An aspartate on a strand of the target, flanked by neighbouring aspartates, was the most distinctive residue of a site that also offered nonpolar helical surface. The target was a bacterial DNA polymerase beta domain-containing protein, and the binder was a 113-residue nanobody. All structures and binding outcomes came from computed predictions, not measurements.

Target sequence: MNEFGLSNTVMTKLETVFRRHPEVESVQIYGSRAMGSYREGSDIDLVLKGDISIHQLSDIIDEIDELLLPYMFDISVYDHIENTGLLEHIHRVGKQFLPTEHTSSISANH

Starting nanobody: DVQLVESGGGLVQPGGSLRLSCAASESSFSFYDMAWYRQGPGEQRELVAVIMRYDVTHYADSVKGRFTISRDNAKNMVYLLMSNLRPEDTAVYYCNRIKGGPWGQGTQVTVSS

Predicted complex (target, then binder):
């Protein structure tokens, strides 16, 4: 179990989905799992950064749903968030969700 | 399962406007990310707009700036305000969860001169 209360198997499955989507530059987790106040049934609240089309977002959601994980996911695109309360929350508690090596591949392409 | 009933379609001239409505069953509606899809003649169903938690919205490029998705969680309603309509917007419009599910009958929008 990692700091978000998710197993290595769960994290590996999610990483495999996002690896297929290079338009996603980074993934952050927020909400109770990011704050360490989660319960077993708590949602997984993810925010995606990148130039992500509506079709790409739909594909990501479908691919995660097909993993049949026993979790509810809330997936949003950061650049489309206008709610200031949500932005403040993400800025305060948001954490990198995937391993730095996975996301640092973007910076390694310099 | 959520029952979804689309309405508000019709015949409109190019440049016109329509407001589509989607009524959902009362239970669990506020927990879903909701979407509008459309299917034109001989085409695959395509995602047009989504409305997510905190009213975060996303649009297909073909409708951005012309269509507005909104929701009223108290009434279990999702709306699509369509403006500056074009003949290529002619389709049957469906609402659903972004993850999909059982499809309703849809509502026909026809844009013709």
């Amino acid at each position: 179990m990692n700091e978000f209360g998710l197993s290595n198997t769960v994290m590996t499955k999610l990483e495999t989905v996002f690896r297929r989507h290079p338009e996603v530059e980074s993934v952050q987790i927020y909400g109770s799992r990011a704050m360490g106040s989660y319960r077993e049934g708590s949602d997984i609240d993810l925010v995606l950064k990148g130039d992500i089309s509506i079709h790409q977002l739909s594909d990501i959601i479908d691919e995660i749903d097909e993993l049949l994980l026993p979790y509810m996911f809330d997936i949003s695109v950061y650049d489309h968030i206008e709610n200031t309360g949500l932005l403040e929350h993400i800025h305060r508690v948001g954490k990198q969700f995937l391993p730095t090596e996975h996301t640092s591949s973007i910076s390694a392409n310099h | 399962d959520v029952q979804l009933v689309e309405s508000g379609g019709g015949l409109v001239q190019p440049g016109g406007s329509l407001r589509l409505s989607c009524a959902a069953s009362e239970s669990s509606f506020s927990f879903y990310d909701m979407a509008w899809y459309r299917q034109g003649p001989g085409e695959q169903r395509e995602l047009v707009a989504v409305i997510m938690r905190y009213d975060v919205t996303h649009y297909a490029d073909s409708v951005k700036g012309r269509f507005t998705i909104s929701r009223d969680n108290a009434k279990n309603m999702v709306y699509l305000l369509m403006s500056n309509l074009r003949p290529e917007d002619t389709a049957v419009y469906y609402c659903n969860r972004i993850k999909g599910g059982p499809w309703g009958q849809g509502t026909q929008v026809t844009v013709s001169s």

Numbering is sequential along each chain and follows no antibody scheme. Initially, binder Arg53 in CDR2 formed salt bridges with that aspartate, target Asp74, and its neighbours Asp43 and Asp45. Binder Leu47 and Val50 rested against target Ile54, while Ile98 and Lys99 of CDR3 met target Ile61. Each mutant was made from the best nanobody so far, the incumbent, and compared with it.

## Mutant 1

For the Val56→Tyr and Tyr59→Ile variant, predicted binding was far worse than for the starting design. In CDR2, Val56 had lain against target His80 and Ile81, whereas Tyr59 had only grazed target Ile54. The mutant could not be placed reliably on the target, and neither substitution could be blamed individually.

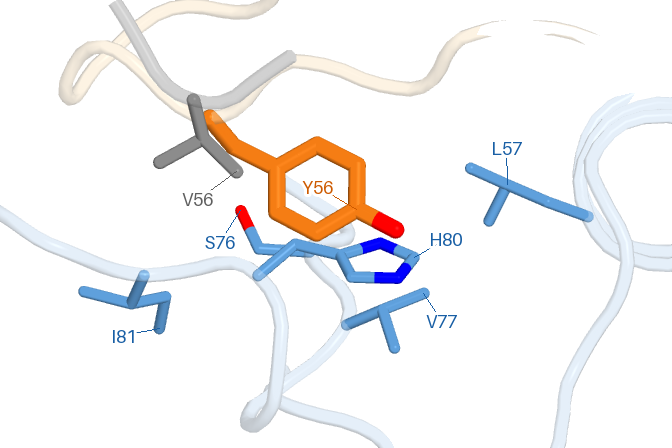
Val56→Tyr is overlaid on the earlier pose, with the old side chain gray, the new one orange and target residues, including His80 and Ile81, blue. Dashes in these pictures mark polar contacts in a single prediction; the description keeps to bonds found in a majority of the models.

## Mutant 2

Carrying Val56→Trp, the binder was predicted to bind far worse than the incumbent. No dependable model of the complex emerged. A bulky indole may not have fitted where valine met target His80 and Ile81, at least with the surrounding loop as it stood.

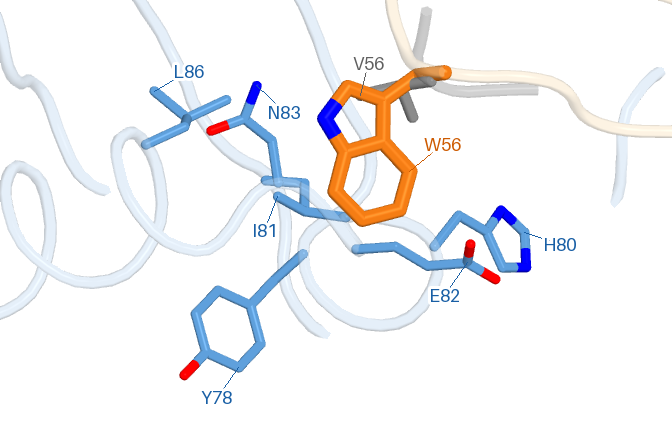
Val56→Trp is overlaid on the earlier pose near target His80, Ile81, Asn83 and Leu86.

## Mutant 3

Computed binding strength for the Thr57→Ser variant was lower than for the incumbent. Both residues made only marginal contact with target His80. However, binder Met52 lost its contact with target Leu57, and binder His58 lost its contact with target Ser53 and its hydrogen bond to the target Ile52 backbone. Position 57 may therefore have influenced the shape of CDR2.

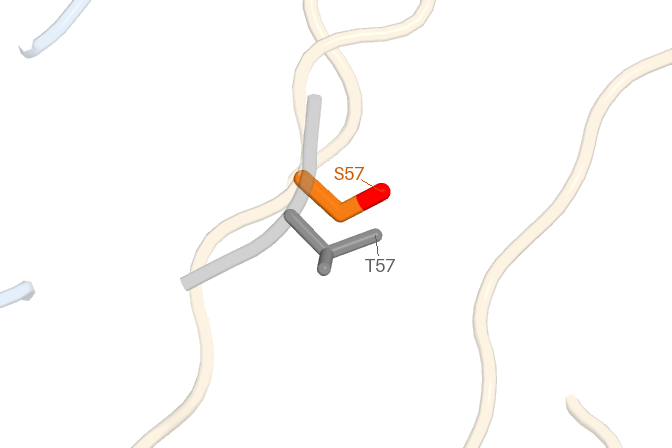
Thr57→Ser is shown with no target residue near enough to draw.

## Mutant 4

With His58→Trp, the binder was predicted to hold the target far less tightly. His58 in CDR2 had hydrogen-bonded to target His80 and the Ile52 backbone while nestling against Ser53 and Ile54. The larger tryptophan probably could not reproduce this polar fit, although no reliable pose was available to confirm that. The starting design remained the incumbent.

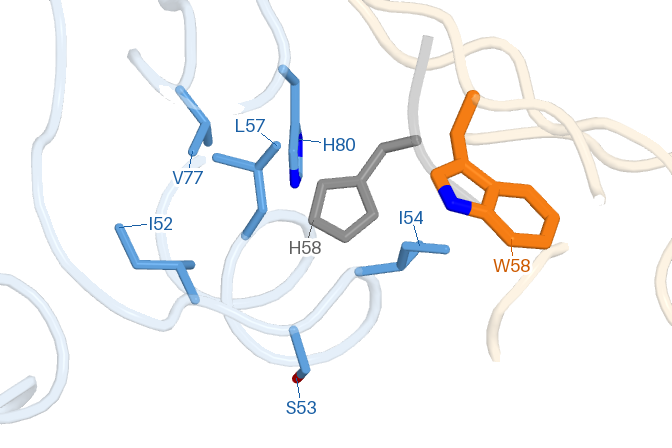
His58→Trp is shown with target Ile52, Ser53, Ile54 and His80.

## Mutant 5

The effect of Tyr54→Arg on predicted binding was favorable. This CDR2 tyrosine had leaned on target Leu86, whereas arginine lay against target Tyr30 and formed salt bridges with Asp45 and Asp74. Binder Arg53 gave up its bridge to target Asp45 but gained a hydrogen bond to the target Phe73 backbone, and binder Asp33 no longer sat near the like charge of target Asp74. Better charge complementarity probably explained the gain, and Arg54 was carried forward.

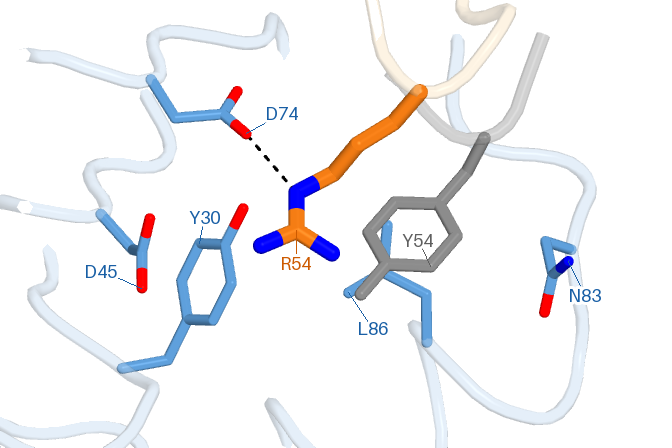
Tyr54→Arg is shown with target Tyr30, Asp45, Asp74 and Leu86.

## Mutant 6

Once Met52→Thr, Arg53→Ser, Arg54→Asn and Val56→Ile were introduced, the modelled interaction weakened greatly. Binder Thr52 and Asn54 hydrogen-bonded to target Asp74, and Ile56 touched target Ser76 and Leu86, but Ser53 found no stable partner and the Arg54 salt bridges disappeared. Removing positive charge opposite the aspartates was a plausible cause, though no substitution was isolated.

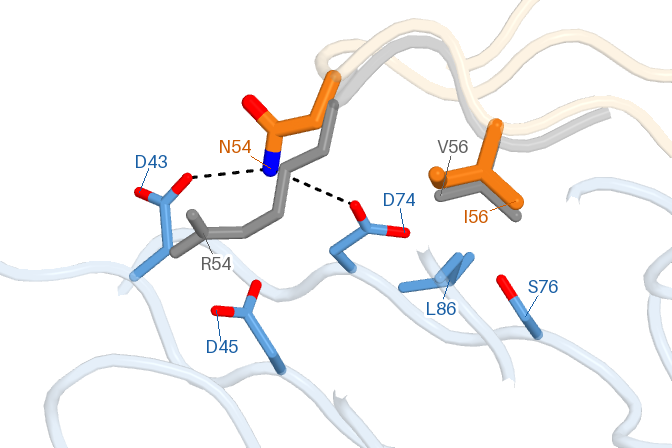
Arg54→Asn and Val56→Ile are shown near target Asp43, Asp45, Asp74, Ser76 and Leu86, with the old binder overlaid on the new pose.

## Mutant 7

For the Val56→Trp variant, now made alongside Arg54, the predicted interface was far poorer than the incumbent's. Valine had been seated against target Ser76, His80 and Ile81, and tryptophan again left the binding mode unresolved. Arg54 alone evidently did not make the large ring acceptable.

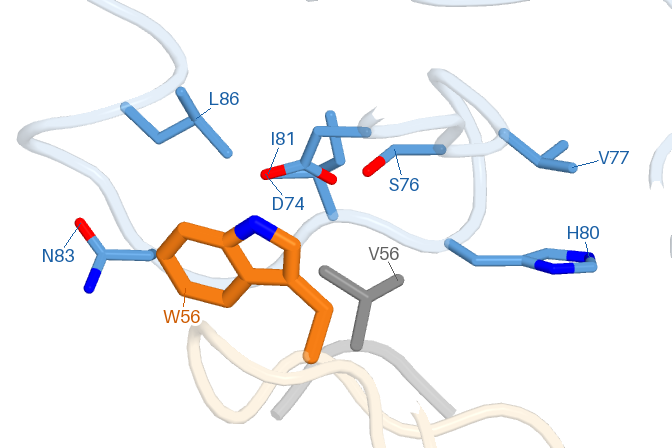
Val56→Trp is shown with target Ser76, His80, Ile81, Asn83 and Leu86.

## Mutant 8

Carrying Phe31→Gly, Asp33→Pro, Met52→Thr and Val56→Trp, the binder was predicted to bind better than the incumbent. In CDR1, Gly31 and Pro33 brushed target Met72 and Ile61, respectively, where their predecessors had made no lasting contact. Met52 had skimmed target Ile61 and Ile75, whereas Thr52 hydrogen-bonded to target Asp74. Trp56 left the valine's partners and lay on target Asn83 and Leu86.

Nearby, binder Arg53 exchanged its hydrogen bond to target Phe73 for a backbone hydrogen bond with Asp74, and binder Arg54 shifted a salt bridge from target Asp74 to Asp43. The accompanying substitutions may have repositioned the loop so that tryptophan could fit. All four were carried forward.

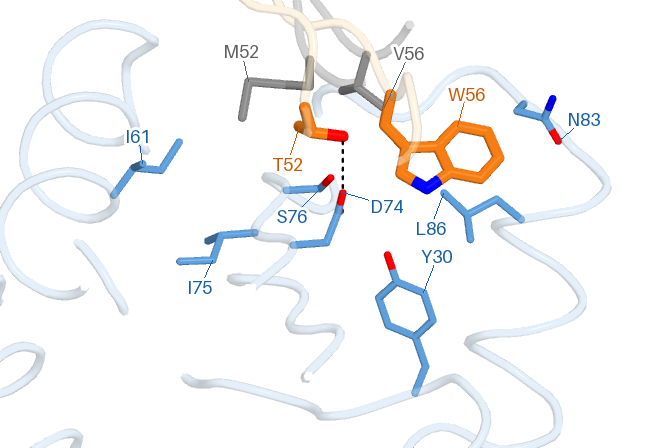
Val56→Trp and Met52→Thr are shown with target Ile61, Asp74, Ile75, Asn83 and Leu86.

## Mutant 9

Predicted binding strength for the Thr52→Met reversion was far lower than for the incumbent. Methionine pressed against target Ile61 and Ile75, but target Asp74 lost its hydrogen bonds with binder residues 52 and 53. The reversion isolated Thr52 as important in this background and suggested that nonpolar contact could not replace its hydroxyl.

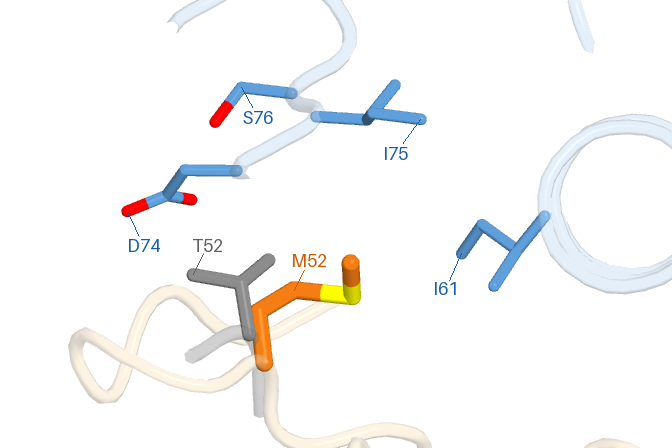
Thr52→Met is shown with target Ile61, Asp74, Ile75 and Ser76.

## Mutant 10

With Thr52→Pro, the binder was expected to bind far less tightly. No trustworthy pose was obtained. Proline has no hydroxyl to donate a hydrogen bond to target Asp74, and its ring restricts the backbone, so either property could have contributed.

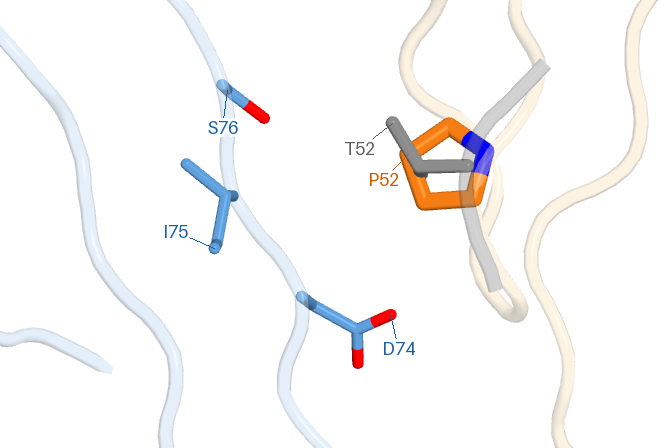
Thr52→Pro is shown with target Asp74, Ile75 and Ser76.

## Mutant 11

The computed effect of Thr57→Pro on binding was favorable. Like threonine, proline scarcely reached target His80, and the only contact gained was a closer fit of binder Pro33 against target Ile61. Proline may have held CDR2 in a shape suited to binding, an inference consistent with the earlier loss from the more flexible serine. Pro57 was retained.

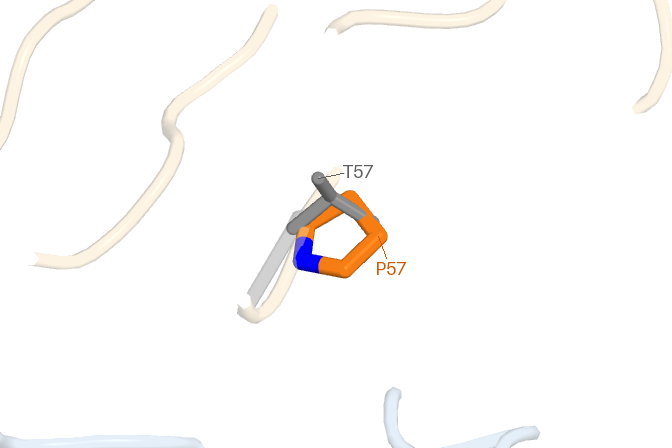
Thr57→Pro is shown with no target residue near enough to draw.

## Mutant 12

Once Thr52→Met and Trp56→Val were introduced, the predicted interaction weakened. Met52 traded the hydrogen bond to target Asp74 for contact with target Ile61 and Ile75, and Val56 met target Ser76 and Ile81 instead of Asn83 and Leu86. Binder Arg53 again lost its backbone hydrogen bond. The penalty was milder than for Thr52→Met alone, hinting that positions 52 and 56 were coupled, although the backgrounds also differed at position 57.

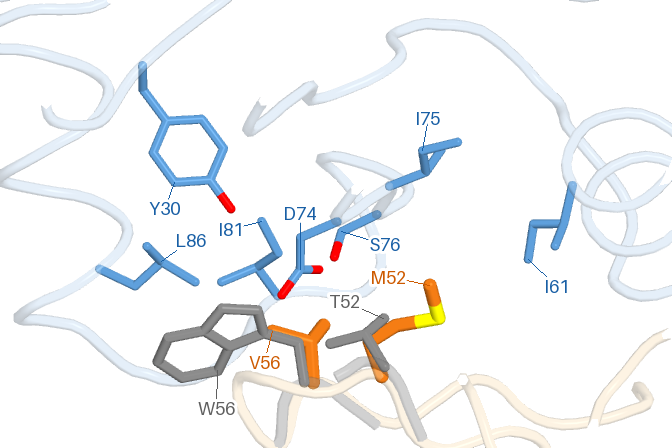
Trp56→Val and Thr52→Met are shown with target Ile61, Asp74, Ser76, Ile81 and Leu86.

## Mutant 13

For the Tyr59→Asp and Gly101→Thr variant, modelled binding was better than for the incumbent. Binder position 59 stayed at the fringe of target Ile54 and His80, and position 101 in CDR3 had no persistent contact before or after. Elsewhere, binder Lys99 gained a salt bridge with the target's own Asp59. The benefit thus seemed indirect and could not be assigned to either substitution. Both were carried forward.

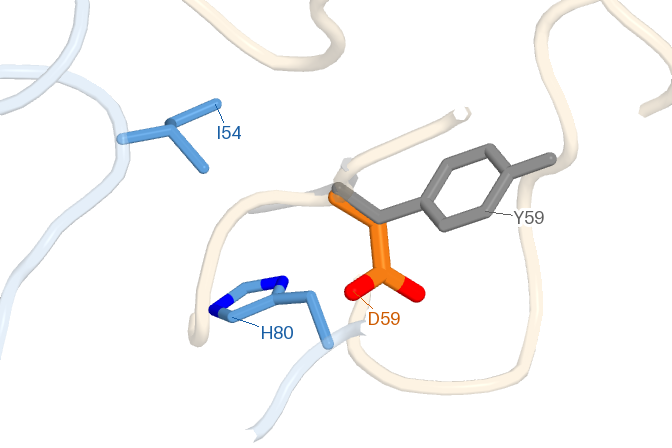
Tyr59→Asp is shown with target Ile54 and His80.

## Mutant 14

Carrying Pro33→Gln, Thr52→Met, Arg53→Tyr and Ile98→Leu, the binder was predicted to bind far worse than the incumbent. Binder Pro33 and Ile98 had covered target Ile61, Thr52 had bonded to target Asp74, and Arg53 had paired with target Asp43. The mutant's placement was too uncertain to assign new contacts. Thr52→Met had already been harmful alone, but the other substitutions may have added to the loss.

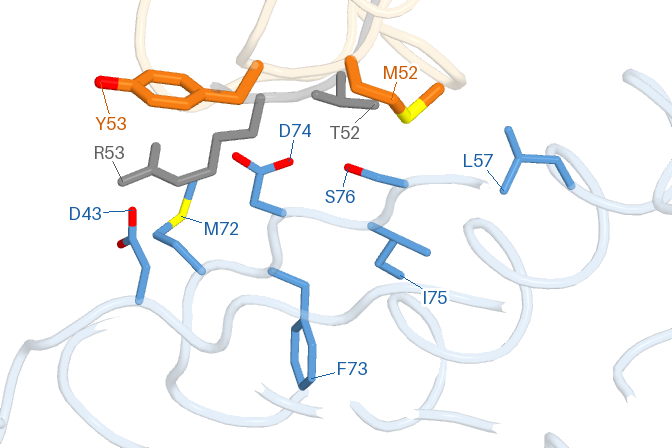
Arg53→Tyr and Thr52→Met are shown with target Asp43, Met72, Asp74 and Ile75.

## Mutant 15

Modelled binding strength for the Arg54→Phe variant was far below the incumbent's. Phenylalanine preserved the packing and backbone hydrogen bond with target Asp74 but forfeited the salt bridges to target Asp43 and Asp45. A nonpolar ring presumably left these carboxylates short of a polar partner.

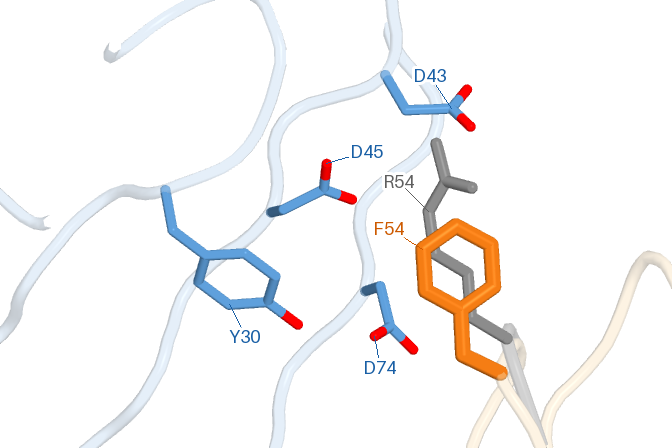
Arg54→Phe is shown with target Tyr30, Asp43, Asp45 and Asp74.

## Mutant 16

With Pro57→Ile, the binder was predicted to grip the target far less tightly. Contact between position 57 and target His80 remained slight. Binder His58, however, lost its hydrogen bond to the target Val77 backbone and gained one to His80, while framework Ala60 parted from target Ile54. This again suggested that position 57 acted by orienting its neighbours.

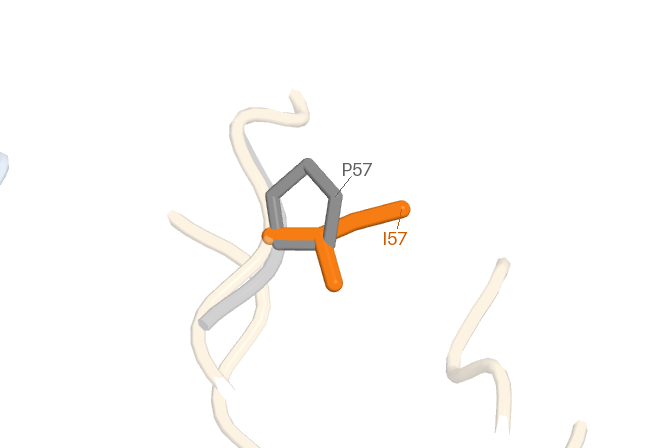
Pro57→Ile is shown with no target residue near enough to draw.

## Mutant 17

The effect of Thr52→Asn on predicted binding was strongly detrimental. Asparagine hydrogen-bonded to target Ser76 instead of Asp74, and binder Arg54 no longer lay against target Asp43. A new salt bridge from binder Arg53 to target Asp74 did not compensate. Polarity alone therefore seemed insufficient, and the short reach of the threonine hydroxyl probably mattered.

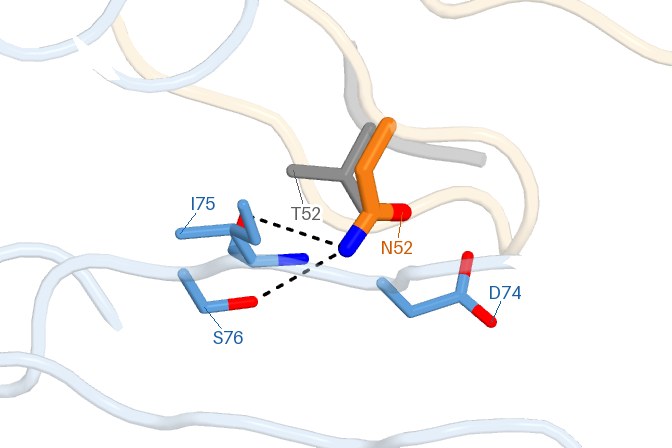
Thr52→Asn is shown with target Asp74, Ile75 and Ser76.

## Mutant 18

Once Arg54→His and Ile98→Leu were introduced, the predicted interaction persisted at about the same strength. Histidine replaced the salt bridges to target Asp43 and Asp45 with hydrogen bonds, and leucine, like isoleucine, rested on target Ser58 and Ile61. Set against the phenylalanine result, this suggested that hydrogen bonding could stand in for charge pairing at position 54, although the two substitutions might have offset each other. The incumbent was kept.

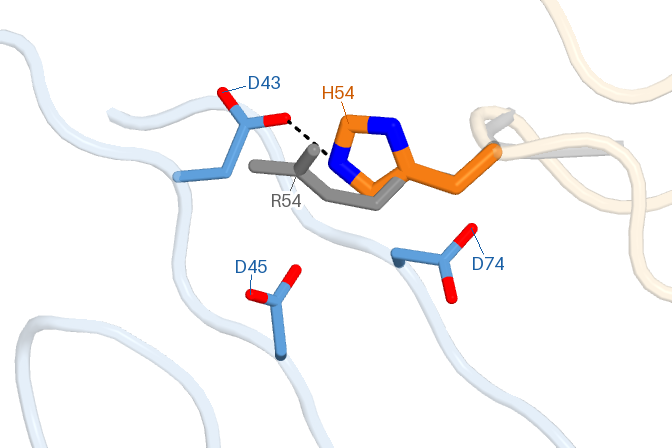
Arg54→His is shown with target Asp43, Asp45 and Asp74.

## Mutant 19

For the variant with Arg53→Gln, Arg54→Gln, Pro57→Arg and His58→Phe, computed binding was far worse. These substitutions removed the charges facing target Asp43 and Asp45, the proline constraint, and the histidine that bonded to the target Val77 backbone. No credible pose resulted, and their separate costs remained unknown.

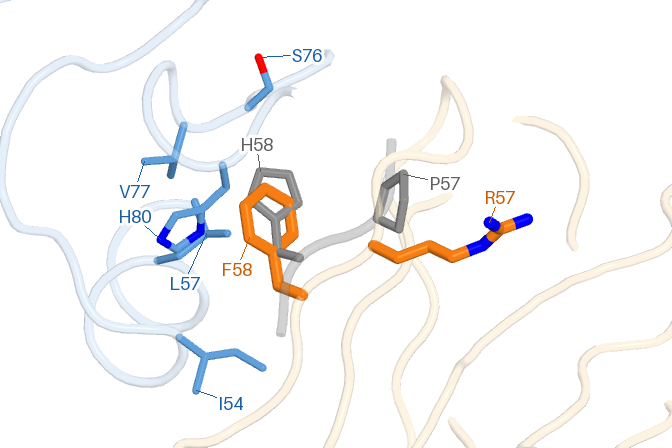
His58→Phe and Pro57→Arg are shown with target Ile54, Leu57, Ser76, Val77 and His80.

## Final design and interface preferences

Mutant 13 was the best design overall and was predicted to bind far better than the starting nanobody. It carried Phe31→Gly, Asp33→Pro, Met52→Thr, Tyr54→Arg, Val56→Trp, Thr57→Pro, Tyr59→Asp and Gly101→Thr, and its interface was modelled with confidence.

Final nanobody: DVQLVESGGGLVQPGGSLRLSCAASESSFSGYPMAWYRQGPGEQRELVAVITRRDWPHDADSVKGRFTISRDNAKNMVYLLMSNLRPEDTAVYYCNRIKGTPWGQGTQVTVSS

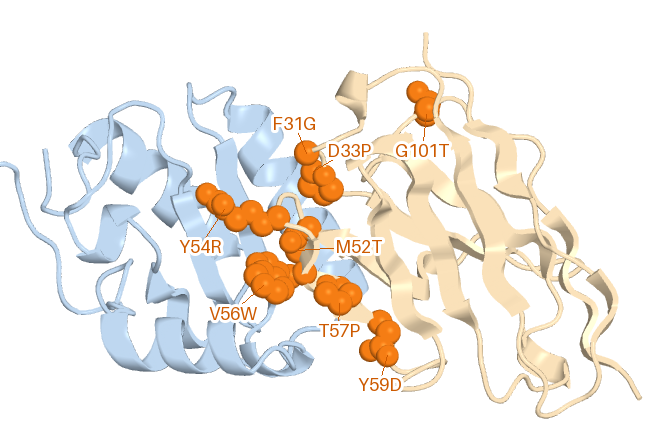
The whole final complex is shown with the target pale blue, the binder pale orange and side chains that differ from the start as orange spheres.

The predictions favored a binder whose CDR2 complemented the target's aspartates. This meant threonine at position 52 to hydrogen-bond to target Asp74, arginine at 53 to pair with target Asp43, and arginine, or possibly histidine, at 54 to engage target Asp43 and Asp45. Further along, they favored proline at 57, apparently for loop shape, and histidine at 58 to bond to the target backbone. Tryptophan at 56 covered target Asn83 and Leu86, but was favored only in company with Thr52 and the CDR1 substitutions.

Around this core, nonpolar binder residues met the helical surface, with Leu47, Val50 and Ala60 on target Ile54 and Pro33 and Ile98 on target Ile61, while Lys99 paired with target Asp59. In the binder, the predictions disfavored replacing Thr52 with methionine, proline or asparagine, and placing phenylalanine at 54, serine or isoleucine at 57, or tryptophan at 58. They also went against combinations that removed both Arg53 and Arg54, and against a large ring at 56 while Met52 remained.